A nanobody against a MaoC-like domain-containing protein

The site on this MaoC-like domain-containing protein from Pseudomonadota poses a mixed chemical problem. Its helices and strands present aromatic, aliphatic and methionine side chains interspersed with polar groups. A binder must cover the nonpolar surface without leaving buried polar atoms short of partners.

Target sequence: MSYAAGEALPPFVIESVSPDAMKQWAVFLADPNPIHLNVEVVKAKGLGDRVINQGPINVAYMMNMLMAAFPDGRIERMESRFLDNVYGGEKAVVSGTVTAVDGDRIDCAVQLDVDGRGTVNSATATIELTR

Starting nanobody: EVQLQESGGGLVQAGGSLRLSCAASGSISNAVILGWYRQAPGKQREVVAVILTQSGTRYVDSVKGRFTISRDNAKNTVYLQMNSLKPEDTAVYYCNVIRFSTSFLSEWGKGTLVTVSS

Predicted starting complex, target first:
């Protein structure tokens, strides 16, 4: 529950990125890009042979880790960078550290790593603890 | 579980404006997506506008420049300002909040009817 600056947060593991979840997300996003749903389009674009996760799902993984670490917190701010694609079937891990503590305000650095390929997303976040 | 209540709909002449509100029963500050959606008679529910936590806002092409989605985290409320309304904007409008926790979706509310007359 309480973390000090420099402390690692408990990781959040995605054992296998789900193409089925991508179909569910497609209903709610204003994102018509077929690379998320149609492997033949991915192949035709030279992007490999697996569907590609929507960016907001990658952000959701990182938010899941933060809210597990701070269940009574609110994400006041989050800023994310997309560094590489995340493919269906891959194992991914969210890790993070506390970078600053100022009363109820906690700053964190967060990254999403894919097994065998390194960091594919990074983020900074500010958590406001509630009492 | 977050419950959602839409309001602000009504009958308006083409060219007019309406502001829709979506009151949530719990915090919206941790949502991955805050969205407005609409369903015209005989059609599937479609995306109108979304706020993405790190990517800003997105709008369906037919409403760009006319509609603005916004949020007030202190009031747990999402808004849709609809300007320059057209008859084709006639629909029941719904909001949704996609949380990161155990469910992608809050349950849909009853919606609020917008009727745009020519």
């Amino acid at each position: 529950m309480s973390y000090a600056a420099g402390e690692a947060l408990p990781p959040f593991v995605i054992e296998s990125v789900s193409p089925d979840a991508m179909k569910q997300w497609a209903v709610f996003l204003a994102d018509p890009n077929p690379i998320h749903l149609n492997v033949e389009v991915v192949k035709a674009k030279g992007l490999g042979d697996r569907v590609i996760n929507q960016g907001p799902i990658n952000v959701a993984y990182m938010m899941n880790m933060l809210m597990a670490a701070f269940p009574d917190g609110r994400i006041e701010r989050m800023e994310s960078r997309f560094l590489d694609n995340v493919y269906g079937g891959e194992k991914a891990v969210v890790s993070g550290t506390v970078t600053a503590v100022d009363g109820d305000r906690i700053d964190c650095a967060v990254q999403l790593d894919v097994d065998g390929r390194g960091t594919v997303n990074s983020a900074t976040a500010t958590i406001e603890l509630t009492r | 579980e977050v419950q959602l209540q839409e309001s602000g709909g009504g009958l308006v002449q083409a060219g007019g404006s309406l502001r829709l509100s979506c009151a949530a029963s719990g915090s919206i500050s941790n949502a991955v997506i805050l969205g407005w959606y609409r369903q015209a008679p005989g059609k599937q529910r479609e995306v109108v506008a979304v706020i993405l936590t790190q990517s800003g806002t997105r709008y369906v092409d037919s409403v760009k420049g006319r509609f603005t989605i916004s949020r007030d985290n202190a009031k747990n409320t999402v808004y849709l300002q609809m300007n320059s309304l057209k008859p084709e904007d006639t629909a029941v409008y719904y909001c949704n909040v996609i949380r990161f926790s155990t469910s992608f979706l809050s349950e849909w509310g009853k919606g609020t009817l917008v009727t745009v007359s020519s």

All structures and effects on binding are computational judgments of a predicted interface, not measurements. Numbering is sequential along each chain and follows no antibody scheme. Substitutions are always in the binder, and each variant is built on and compared with the template, the best design so far.

1. The substitution p.Ser29Asn alters a CDR1 serine that rests against target Arg74. Adding it to the binder should make binding weaker. Asn29 still meets Arg74, but binder Phe100 loses its backbone hydrogen bond to target Asn64, an effect the local contacts do not explain.

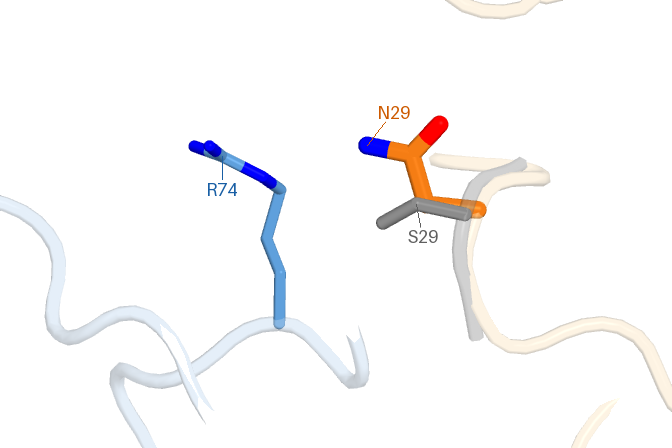
Close-up of p.Ser29Asn and target Arg74, with the old side chain gray, the new one orange and the target blue. Throughout, dashed lines are the polar contacts of just the one model drawn; some don't hold up in repeat predictions, and the text doesn't count them.

2. In p.Asn30Leu + p.Ile33Met + p.Leu105Tyr, the outgoing CDR1 Asn30 touches target Met67 and hydrogen-bonds to the backbone of Gly73 and Ile75. Binder Ile33 meets target Trp25 and Leu29, and CDR3 Leu105 meets target Phe28. With these substitutions, the modelled complex seems far more loosely bound. No reliable pose emerges. Leucine cannot make the asparagine's side-chain bonds, which may contribute.

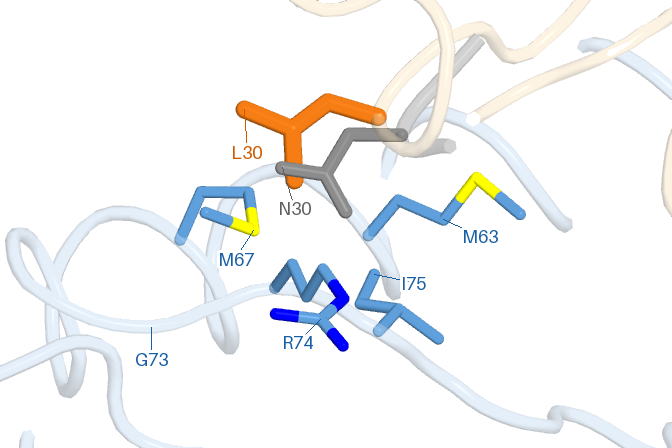
The p.Asn30Leu substitution with target Met67, Gly73 and Ile75.

3. The variant p.Ser27Lys + p.Thr53Pro + p.Ser55Lys replaces two serines without lasting target contacts, along with CDR2 Thr53, which lies against target Met63. When these enter the binder, predicted affinity falls. The binding geometry becomes uncertain, perhaps because proline constrains the loop or the added positive charge is unfavorable.

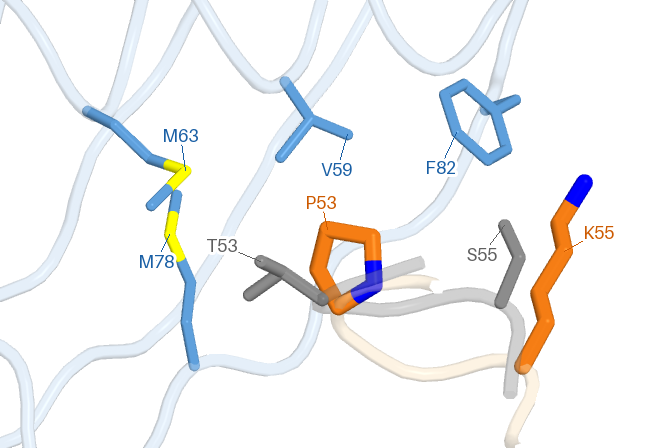
The p.Thr53Pro + p.Ser55Lys pair with target Val59, Met63, Met78 and Phe82.

4. Here p.Asn30Thr is examined, changing only the asparagine that touches target Met67 and bonds to Gly73 and Ile75. Predicted binding is diminished, and the binder cannot be placed with confidence. Threonine is polar but shorter and branched, so the amide's reach and geometry probably matter.

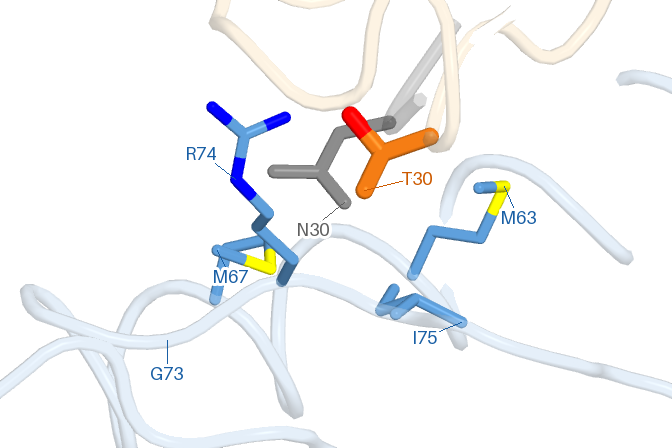
The p.Asn30Thr substitution with target Met67, Gly73 and Ile75.

5. Through p.Phe104Pro the binder is modified at a CDR3 residue that leans on target Trp25, and its predicted affinity rises. Pro104 fits against target Gln24, Trp25 and Phe28. Binder Val47, Ile98 and Thr102 also gain contacts with target Leu29, Trp25 and Phe12, respectively. The compact, rigid ring may settle the loop against the helix. This variant becomes the template.

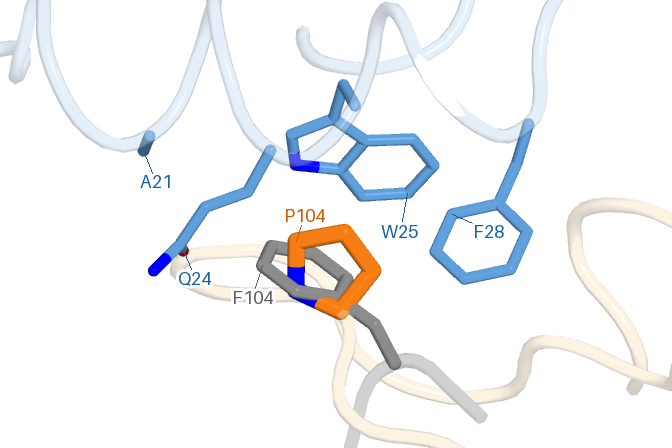
The p.Phe104Pro substitution with target Gln24, Trp25 and Phe28.

6. In p.Ile33Leu + p.Thr53Leu + p.Ser101Gly, the old isoleucine touches target Trp25, Phe28 and Leu29, the threonine now has no steady partner, and the CDR3 serine grazes target Trp25, Ala60 and Asn64. Adding these substitutions should weaken binding. Leu53 reaches target Met63 and the Gly101 backbone bonds to target Asn64, but Leu33 leaves target Trp25 and binder Thr102 leaves target Phe12. The losses may outweigh the gains.

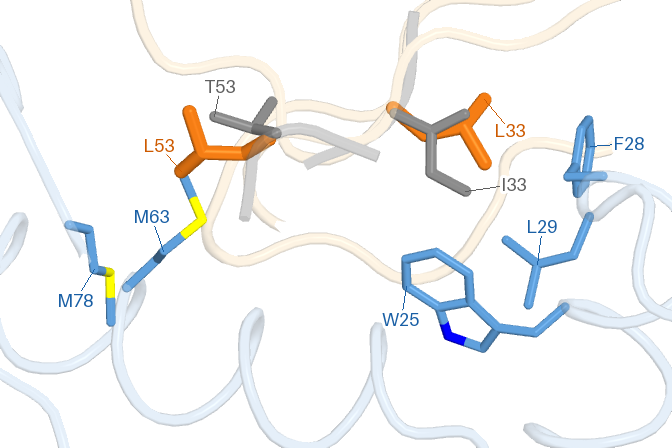
The p.Ile33Leu + p.Thr53Leu pair with target Trp25, Phe28, Leu29 and Met63.

7. The variant p.Asn30Asp + p.Leu52Met + p.Ser101Thr alters the asparagine bonded to target Gly73 and Ile75, a CDR2 leucine on target Pro56, and the serine near target Asn64. With these changes, the predicted complex seems much looser. It has no dependable pose. Aspartate lacks the amide's hydrogen-bond donor and might repel backbone carbonyls, though its effect is not isolated.

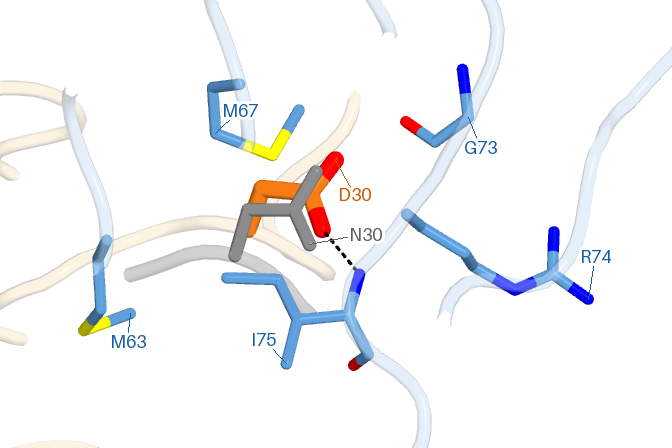
The p.Asn30Asp substitution with target Met67, Gly73, Arg74 and Ile75.

8. In p.Ser29Gly + p.Val32Leu + p.Val50Ala, the serine contacts target Arg74, CDR1 Val32 sits among target Trp25, Ala60 and Met63, and CDR2 Val50 brushes target Phe28 and Ala30. When these are introduced, computed affinity falls. Gly29 only grazes target Ile75, Leu32 loses target Met63, and Ala50 skims target Phe28 alone. Poorer packing is a plausible cause.

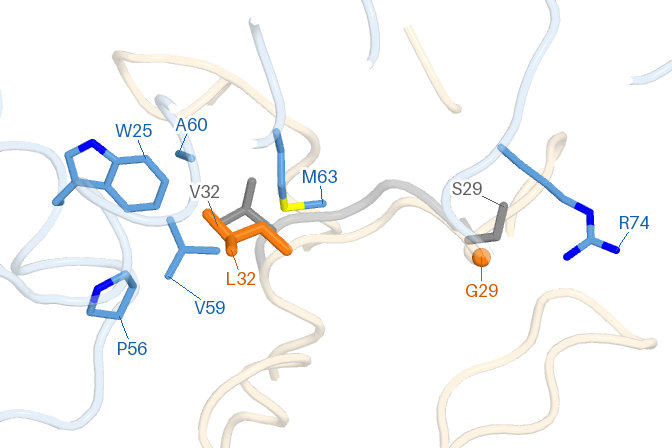
The p.Ser29Gly + p.Val32Leu pair with target Trp25, Ala60, Met63 and Arg74.

9. Here p.Ser29Gly + p.Ile98Leu + p.Pro104Ser is examined. The serine meets target Arg74, while both CDR3 residues cover target Trp25 and Phe28, the proline also reaching Gln24. Predicted binding is greatly diminished. No trustworthy arrangement results, so disturbed packing on the aromatic pair is only a possibility.

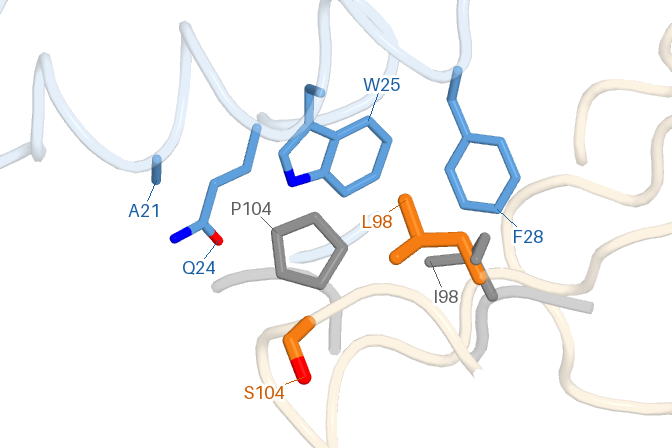
The p.Ile98Leu + p.Pro104Ser pair with target Gln24, Trp25 and Phe28.

10. Through p.Gln54Leu the binder is modified where CDR2 meets target Val59 and Met78, and its predicted affinity holds about steady. Leu54 keeps both partners, while binder Leu52 loses target Pro56. Either side chain apparently supplies enough nonpolar surface. The template retains glutamine.

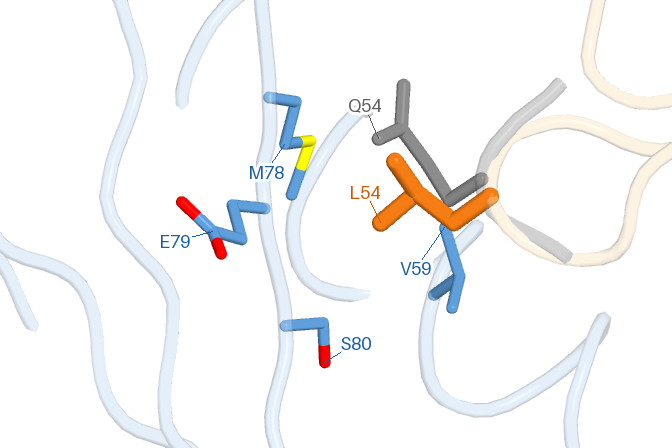
The p.Gln54Leu substitution with target Val59 and Met78.

11. The variant p.Val32Gly + p.Leu52Ser + p.Thr102Met replaces the valine on target Trp25, Ala60 and Met63, the leucine on target Pro56, and the threonine on target Phe12 and Tyr61. Adding these changes should make binding much weaker. The pose is unresolved. Stripping away two hydrophobic side chains may be responsible, as may crowding by methionine.

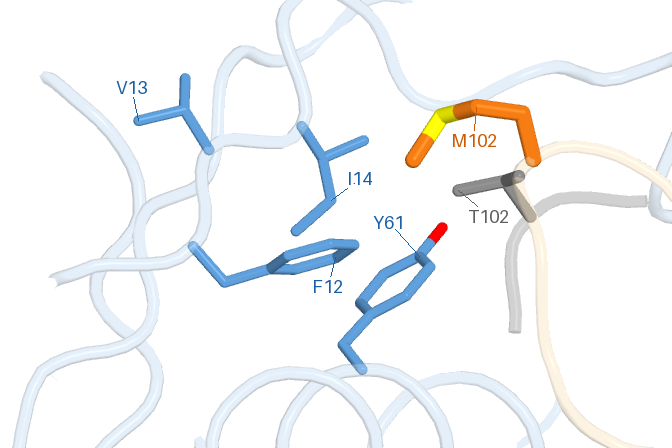
The p.Thr102Met substitution with target Phe12, Ile14 and Tyr61.

12. The substitution p.Pro104Asn removes the ring lying against target Gln24, Trp25 and Phe28. With it, the modelled complex seems more loosely bound. Asn104 finds no stable partner, binder Ser103 loses its hydrogen bond to target Gln24, and binder Leu52 and Thr102 leave target Pro56 and Phe12. Proline thus outperforms both an aromatic and a polar residue, suggesting that its shape and rigidity matter.

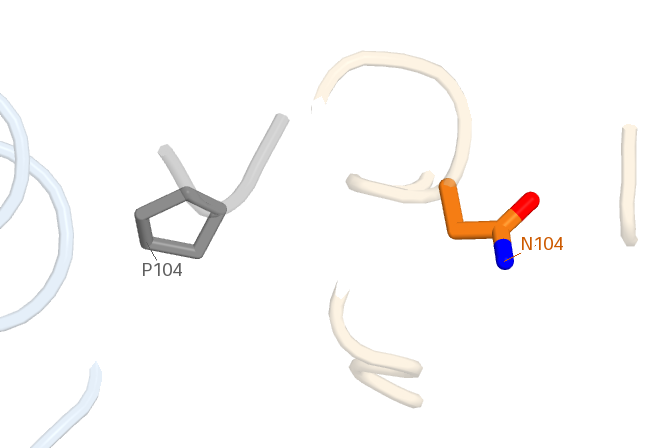
The p.Pro104Asn substitution, with the old binder overlaid on the new pose and no target residue near enough to draw.

13. In p.Asn30Ser + p.Val32Tyr + p.Ser103Leu, the outgoing asparagine bonds to target Gly73 and Ile75, the valine contacts target Trp25, Ala60 and Met63, and the serine bonds to target Gln24. When these changes enter the binder, predicted affinity falls sharply. New contacts cannot be assigned reliably. Tyrosine may be too large for the valine's niche, and hydrogen bonds are probably lost.

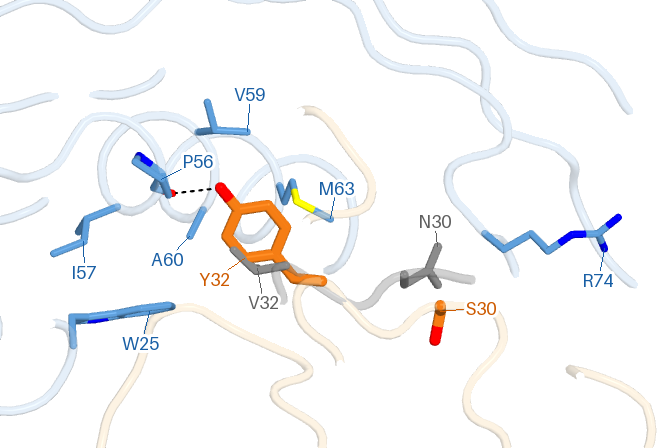
The p.Asn30Ser + p.Val32Tyr pair with target Trp25, Ala60, Met63 and Arg74.

14. Here p.Val50Ala + p.Phe100Leu + p.Ser101Asn is examined. The old contacts are all light: valine with target Phe28 and Ala30, phenylalanine with target Asn64, and serine with target Trp25, Ala60 and Asn64. Expected binding is diminished. The replacements also merely skim the surface, while binder Thr102 loses target Phe12, perhaps through a shift in CDR3.

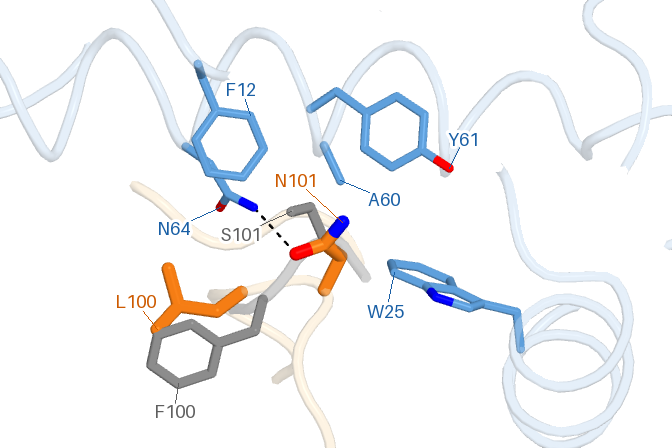
The p.Phe100Leu + p.Ser101Asn pair with target Phe12, Trp25, Tyr61 and Asn64.

15. Through p.Ile33Leu + p.Ser101Gly + p.Leu105Glu the binder is modified at the isoleucine on target Trp25, Phe28 and Leu29, the serine grazing target Trp25, Ala60 and Asn64, and a leucine now without a steady partner. Its predicted affinity rises greatly. Leu33 retains target Trp25 and Phe28, the Gly101 backbone hydrogen-bonds to target Trp25 and Asn64, and Glu105 bonds to target Gln24. Binder Arg99 gains a backbone bond to target Asn64 and binder Leu52 reaches target Leu29, although binder Gln54 and Ser103 release target Val59 and Gln24. Glycine may let the backbone approach more closely. Yet variant 6 shares two of these substitutions and fares worse, so the benefit seems to depend on adding Glu105, keeping Thr53, or both. This variant becomes the template.

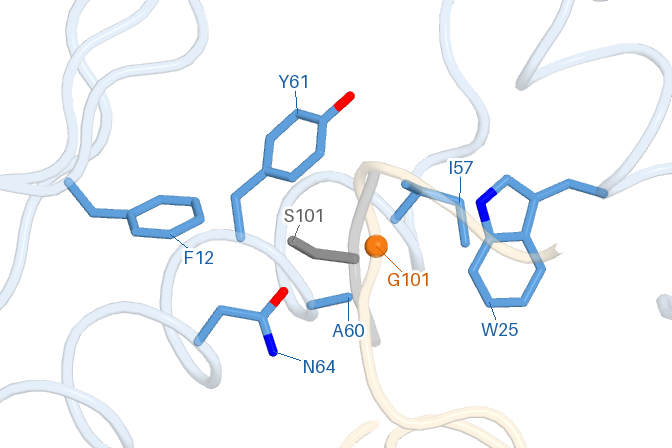
The p.Ser101Gly substitution with target Trp25, Ala60, Tyr61 and Asn64.

16. In p.Gln54Leu + p.Gly56Leu + p.Phe100Tyr, the glutamine now rests on target Met63 and Met78, the glycine has no lasting contact, and the phenylalanine brushes target Trp25 and Asn64. Adding these substitutions should make binding tighter. Leu54 meets target Met63 and Ile75, Leu56 grazes target Pro56, and Tyr100 keeps the same light contacts. Binder Thr53 gains target Pro56 and Val59, and binder Asn30 adds packing against target Ile75, while binder Val32 loses target Met63. CDR2 may be better seated, but no single substitution earns the credit, and p.Gln54Leu alone is about neutral in the earlier template. All three are carried forward.

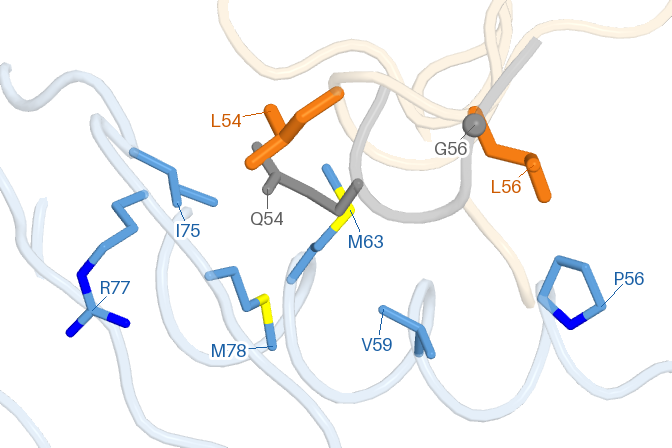
The p.Gln54Leu + p.Gly56Leu pair with target Pro56, Val59, Met63 and Ile75.

The best design is variant 16, carrying p.Ile33Leu + p.Gln54Leu + p.Gly56Leu + p.Phe100Tyr + p.Ser101Gly + p.Phe104Pro + p.Leu105Glu. Its interface is confidently modelled, and it is predicted to bind far better than the starting nanobody.

Final sequence: EVQLQESGGGLVQAGGSLRLSCAASGSISNAVLLGWYRQAPGKQREVVAVILTLSLTRYVDSVKGRFTISRDNAKNTVYLQMNSLKPEDTAVYYCNVIRYGTSPESEWGKGTLVTVSS

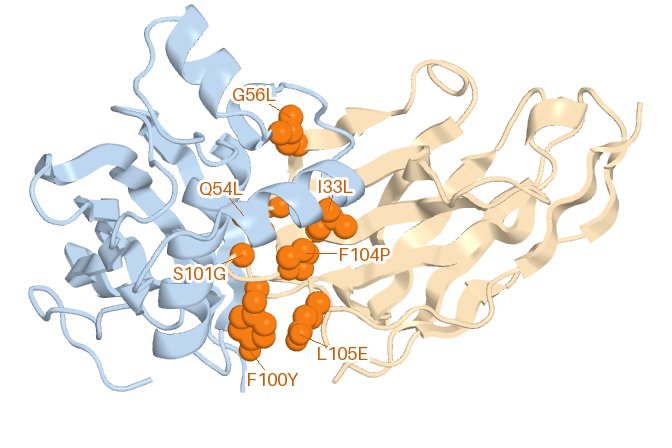
The final complex, with the target pale blue, the binder pale orange and side chains that differ from the start as orange spheres.

The predictions favor a binder that encloses target Trp25 and Phe28 in closely fitting, largely nonpolar side chains: Val32, Leu33, Ile98 and Pro104, with framework Tyr37 and Trp108. Binder Leu52, Thr53 and Leu54 extend this cover across target Leu29, Pro56, Val59, Met63 and Ile75, while binder Thr102 rests on target Phe12 and Tyr61.

The favored polar contacts involve backbone atoms. Binder Asn30 bonds to the main chain of target Gly73 and Ile75, and the binder backbone at Arg99 and Gly101 engages target Asn64. Binder Glu105 belongs to the favored combination, although its bond to target Gln24 is not among the final design's steady contacts.

Single substitutions support keeping binder Ser29, Asn30 and Pro104. Every variant that replaces Asn30 is predicted to bind worse. The predictions also discourage removing or enlarging the side chain of binder Val32, though that evidence comes only from combined substitutions.